# Nanobody substitutions at the surface of a CopC domain

The surface this nanobody covers, on a bacterial CopC domain-containing protein, is made up of a short helix, neighboring strands and the loops beside them.

Target sequence: MDLRPRTLIATLVIALAAAGTMSAHMAYSKSIPAKDAKLNASPDHLQVWFTQDPEPAVSQISLEGPDGEVSLGKTAVGDEQSLVAEVPATLAPGSYTVKWRSAGDDGHVLRGDFAFSIATAE

Starting nanobody: EVQLVESGGGLVQPGRSLTLSCAASGSGFERDAFGWYRQAPGKQRELVAAIFGDGISKADSVKGRFTISRDNAKNSIYLQMNSLRPEDTALYYCARFPADFDILFYWGQGTQVTVSS

The structures and binding effects here all come from computation, not measurement. Each candidate is built from the incumbent, the best design so far, and compared with it. Substitutions are always in the binder, and numbering runs sequentially along each chain, without an antibody scheme.

## Aspartate in place of Pro98, valine in place of Leu104

In CDR3, Pro98's backbone hydrogen-bonds to the target's Arg101, while Leu104 rests against target Arg101, Val109 and Arg111. What do an acid and a shorter branch do here?

Result: The pair is predicted to weaken binding. No reliable pose emerges, so contacts cannot explain why.

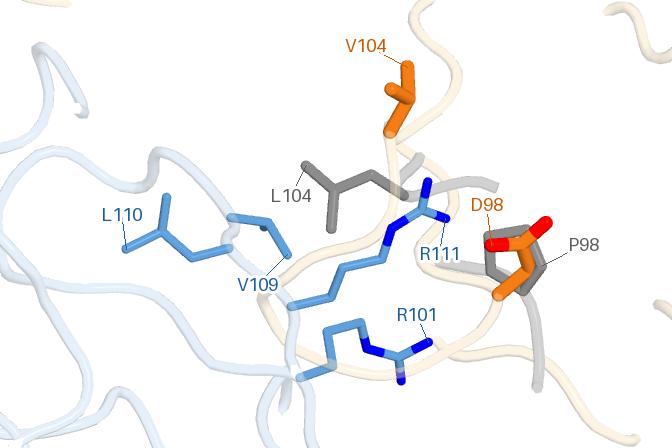
Aspartate and valine (orange) in place of Pro98 and Leu104 (gray), laid onto the earlier pose beside target Arg101, Val109 and Arg111 (blue). The close-ups each come from a single predicted structure, whose polar contacts are dashed; only those that persist from model to model count as bonds in the text.

## Tyrosine in place of Pro98, glutamine in place of Ile103

Pro98 bonds to the target's Arg101, while Ile103, also in CDR3, only grazes target Arg111. Do their side chains matter?

Result: Predicted binding is about the same, and the incumbent stays. Tyr98 keeps the backbone bond, which evidently needs no proline. The binder's Trp107 gains contact with target Gly107, while Leu104 leaves target Val109.

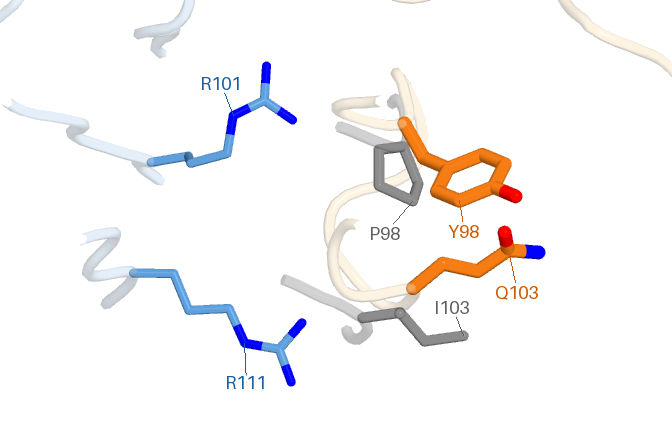
Tyrosine and glutamine in place of Pro98 and Ile103, with target Arg101 and Arg111.

## Asparagine in place of Phe52

Phe52, in CDR2, lies against Ala57 of the target's helix. How does a small amide compare with the ring?

Result: The substitution is predicted to strengthen binding, making this the new incumbent. Asn52 still touches target Ala57 and adds a hydrogen bond to its backbone, which probably explains the gain.

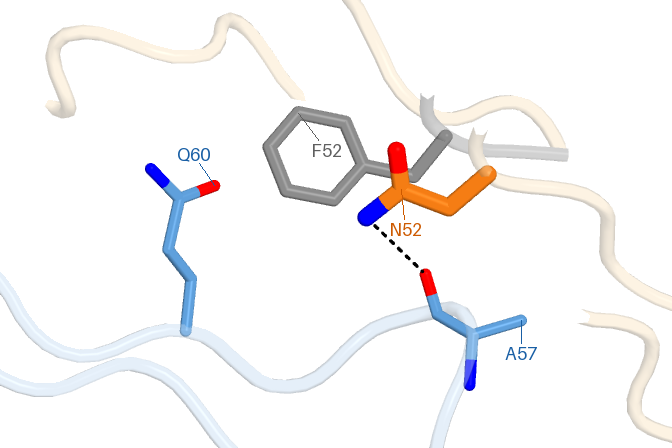
Asparagine in place of Phe52, with target Ala57 and Gln60.

## Glycine in place of Pro98

Pro98 holds the target's Arg101 through its backbone. What happens with no side chain at all?

Result: Glycine is predicted to destabilize the complex. The bond survives, so the contacts offer no explanation; a floppier CDR3 is one possibility.

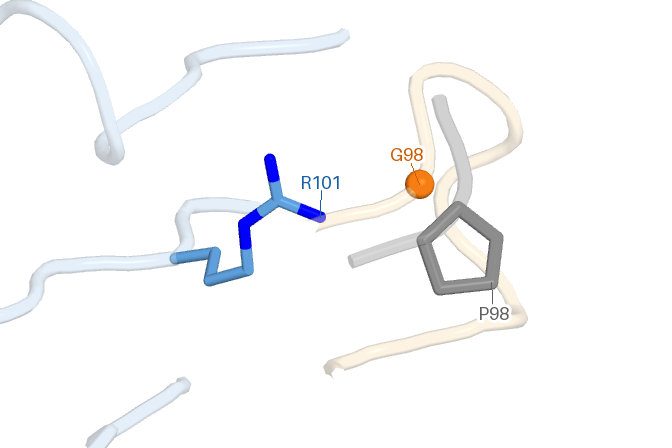
Glycine in place of Pro98, with target Arg101.

## Phenylalanine in place of Ser57

The binder's Ser57, in CDR2, hydrogen-bonds to Glu55 in a target loop. How does an aromatic ring fare here?

Result: This candidate is predicted to weaken binding. Phe57 touches Glu55, but the pose shifts and the binder's Leu47 loses that same partner. The acid likely prefers a hydroxyl it can bond with.

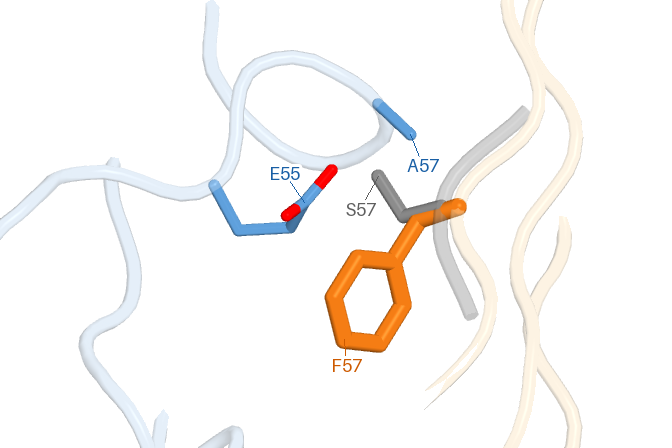
Phenylalanine in place of Ser57, with the old binder laid onto the new pose beside target Glu55 and Ala57.

## Glutamate in place of Ala50, methionine in place of Gly55

Both CDR2 residues just brush the target's helix, Ala50 at Ala57 and Val58, and Gly55 at Ala57. What do longer side chains bring?

Result: Together they are predicted to destabilize the complex severely, and no dependable pose is found. Crowding is plausible, but neither substitution can be singled out.

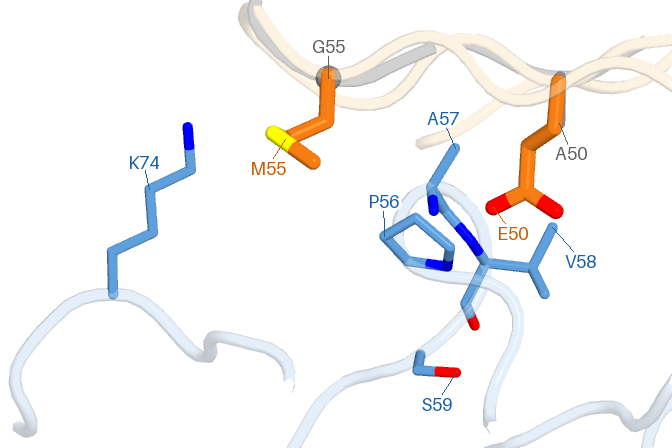
Glutamate and methionine in place of Ala50 and Gly55, laid onto the earlier pose beside target Pro56, Ala57 and Val58.

## Aspartate in place of Phe101, tyrosine in place of Phe105

In CDR3, Phe101 covers the target's strand residues Gln60, Lys99, Trp100 and Arg101, and Phe105 meets target Val109. Does more polarity suit this surface?

Result: The substitutions are predicted to weaken binding. Asp101 hydrogen-bonds to target Ser62 and, through its backbone, Arg111, while Tyr105 stays on Val109. These bonds may not repay the ring's lost packing.

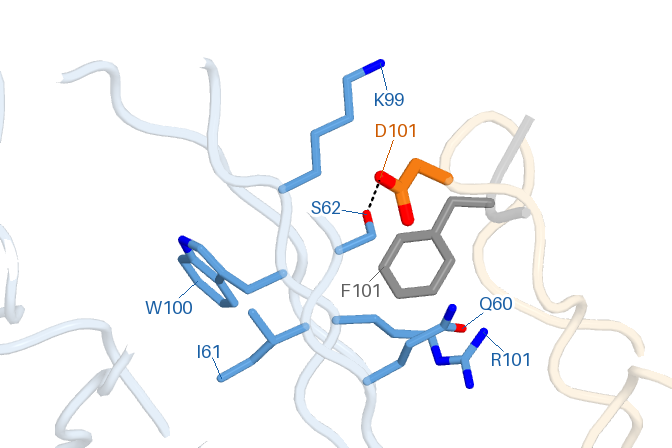
Aspartate in place of Phe101, with target Gln60, Ser62, Lys99 and Arg101.

## Tyrosine in place of Ala50

Ala50 makes only glancing contact with the target's Ala57 and Val58. What does a large ring do there?

Result: Tyrosine is predicted to weaken binding sharply. Without a trustworthy pose the cause is uncertain, though too little room would also fit the glutamate candidate.

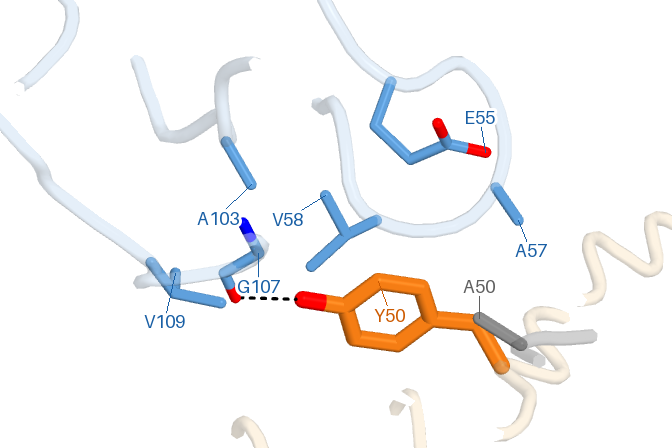
Tyrosine in place of Ala50, with target Glu55, Ala57 and Val58.

## Tyrosine in place of Ala33, serine in place of Leu104

Ala33, in CDR1, skims the target's Ala57 and Arg101, while Leu104 leans on target Val109 and Arg111. What if one grows and the other shrinks?

Result: The exchange is predicted to destabilize the complex. Tyr33 touches and hydrogen-bonds to target Gln60, binder Asp102 forms a salt bridge with target Lys99, and Phe105 reaches target Arg101. Ser104, however, hardly reaches Arg111, and losing leucine's packing may outweigh those additions.

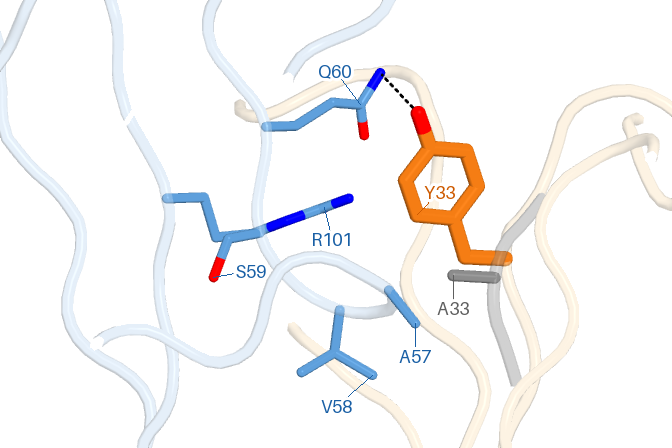
Tyrosine in place of Ala33, with target Ala57, Gln60 and Arg101.

## Glutamine in place of Pro98

Pro98 still has its backbone bond to the target's Arg101. Does a long polar side chain change anything?

Result: Predicted stability is essentially unchanged, so proline stays. The bond persists. Binder Phe101 trades target Gln60, Trp100 and Arg101 for Glu64, while Asp102 and Ile103 engage target Lys99. Gains and losses may cancel.

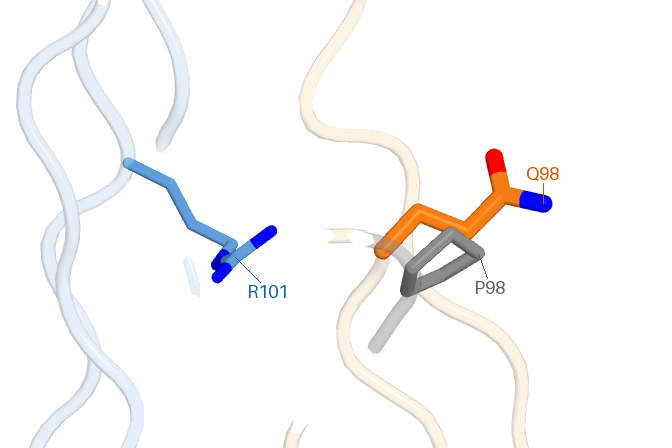
Glutamine in place of Pro98, with target Arg101.

## Threonine in place of Gly55

Gly55 scarcely meets the target's Ala57. How does a small, branched alcohol fare beside the helix?

Result: Threonine is predicted to strengthen binding greatly and joins the incumbent. It nestles against target Pro56 and Ala57 and hydrogen-bonds to target Lys74, although Asn52 loses its bond to the Ala57 backbone. Offering both a methyl and a hydroxyl probably suits this mixed surface.

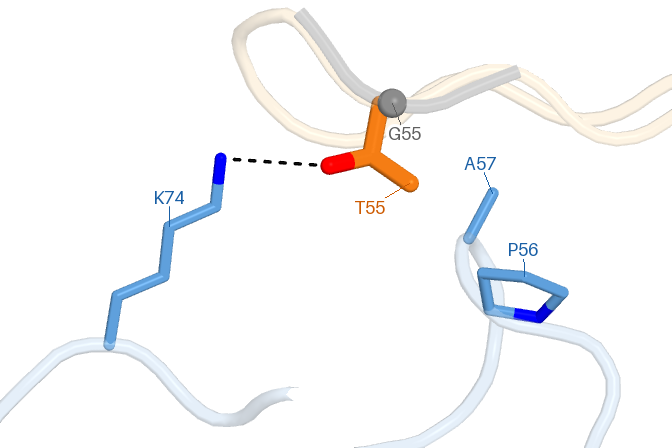
Threonine in place of Gly55, with target Pro56, Ala57 and Lys74.

## Threonine in place of Arg31, glycine in place of Ala33

Arg31 has no lasting target contact, and Ala33 only brushes the target's Ala57 and Arg101. Does trimming CDR1 matter?

Result: Trimming both is predicted to weaken binding. Neither new residue holds the target steadily, so the effect may be indirect. Binder Phe97 loses target Val109, though Asn52 regains its bond and Phe105 meets target Val58.

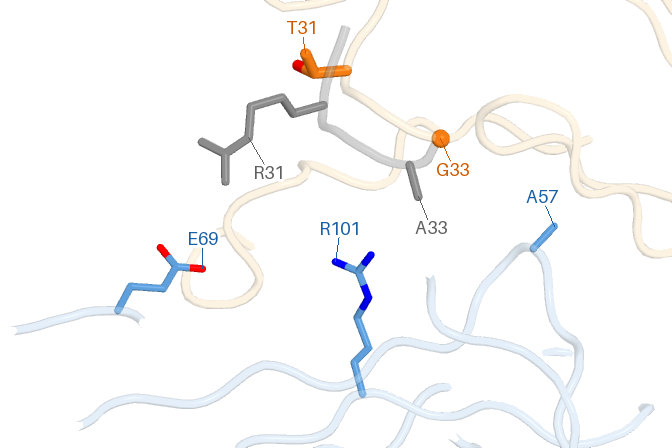
Threonine and glycine in place of Arg31 and Ala33, with target Ala57, Glu69 and Arg101.

## Serine in place of Thr55

Thr55 touches the target's Pro56 and Ala57 and bonds to its Lys74. What does removing one methyl do?

Result: Serine is predicted to destabilize the complex. Only the Ala57 contact remains, suggesting that the methyl both supplies packing and orients the hydroxyl.

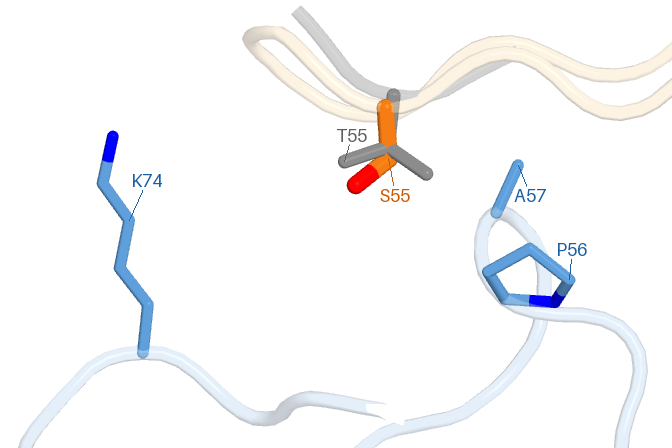
Serine in place of Thr55, with target Pro56, Ala57 and Lys74.

## Arginine in place of Asn52, leucine in place of Phe101

Asn52 rests on the target's Ala57, while Phe101 spans target Gln60, Ser62, Lys99, Trp100 and Arg101. How do a long cation and a branched hydrocarbon compare?

Result: The pair is predicted to stabilize the complex, and both are carried forward. Arg52 keeps the Ala57 contact and hydrogen-bonds to the target backbone at Pro56, Ala57, Ser59 and Thr75. Leu101 retains the ring's partners and adds target Ile61. Arginine's several donors plausibly suit backbone carbonyls, but either substitution could drive the gain.

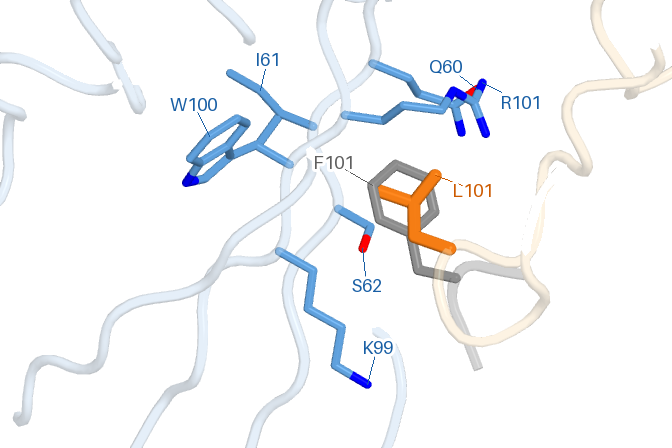
Leucine in place of Phe101, with target Gln60 to Ser62 and Lys99 to Arg101.

## Histidine in place of Leu101

Leu101 lies across two target strands, at Gln60 to Ser62 and Lys99 to Arg101. How does a polar ring fit?

Result: Histidine is predicted to weaken binding greatly. It hydrogen-bonds to target Ser62, Arg101 and, by its backbone, Arg111, while binder Arg31 and Leu104 gain contacts. But it leaves target Lys99, binder Ala99 loses its bond to target Gln60, and Phe105 leaves target Val109. As the aspartate candidate hinted, nonpolar packing seems worth more here than extra hydrogen bonds.

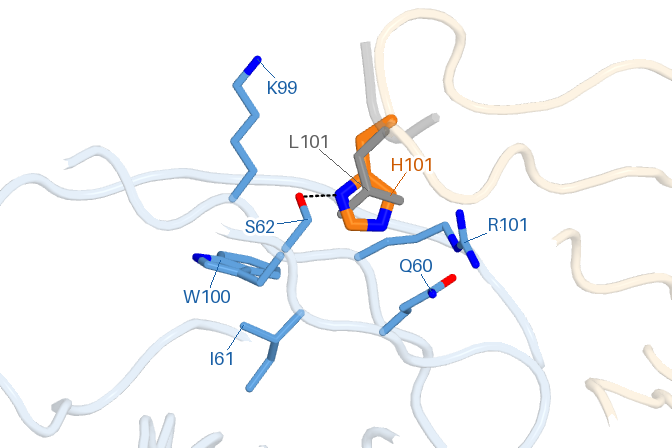
Histidine in place of Leu101, with target Gln60, Ser62, Lys99 and Arg101.

## Aspartate in place of Phe105

Phe105 sits against the target's Val109. What happens when charge replaces the ring?

Result: Predicted binding holds about level, and the incumbent stays. Asp105 forms a salt bridge with target Arg111, perhaps offsetting the lost packing.

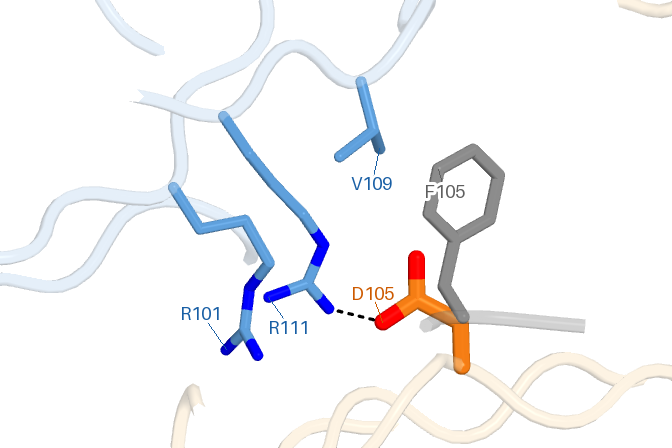
Aspartate in place of Phe105, with target Arg101, Val109 and Arg111.

## What this target wants from a binder

The best design carries arginine in place of Phe52, threonine in place of Gly55 and leucine in place of Phe101. It is predicted to bind far more strongly than the start, with a confidently modelled interface.

Final nanobody: EVQLVESGGGLVQPGRSLTLSCAASGSGFERDAFGWYRQAPGKQRELVAAIRGDTISKADSVKGRFTISRDNAKNSIYLQMNSLRPEDTALYYCARFPADLDILFYWGQGTQVTVSS

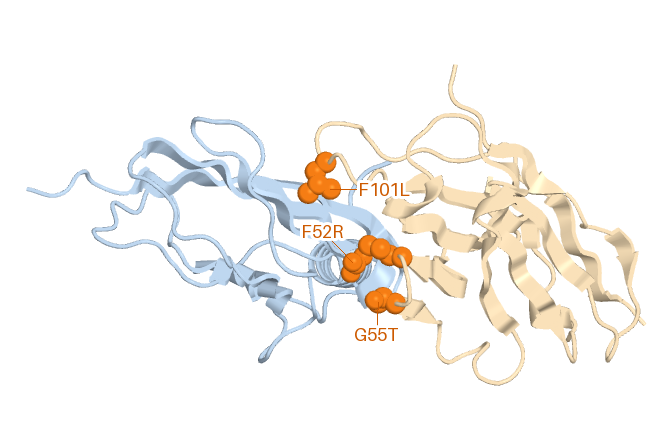
The final complex, with the target pale blue, the binder pale orange and side chains that differ from the start as orange spheres.

Around the target's helix, the predictions favor hydrogen-bond donors in CDR2: arginine at 52 for the target backbone, serine at 57 for target Glu55, and threonine at 55. That threonine still lies against target Pro56 and Ala57 in the final design, though its Lys74 bond is absent.

Across the strands, they favor a nonpolar residue such as leucine at binder position 101. Nearby, Phe97 covers target Val58, Arg101 and Val109, Leu104 meets target Arg111, and Asp102 pairs with target Lys99. The backbones of Pro98 and Ala99 add hydrogen bonds, and framework Tyr37 and Leu47 hold the target around Gly107. Binder position 105 accepts phenylalanine or aspartate, and 98 tolerates glutamine.

The predictions disfavor bulk at binder positions 50 and 57, glycine at 98 and polar residues at 101. Shortening Leu104 also looks unfavorable, though it appears only alongside other substitutions.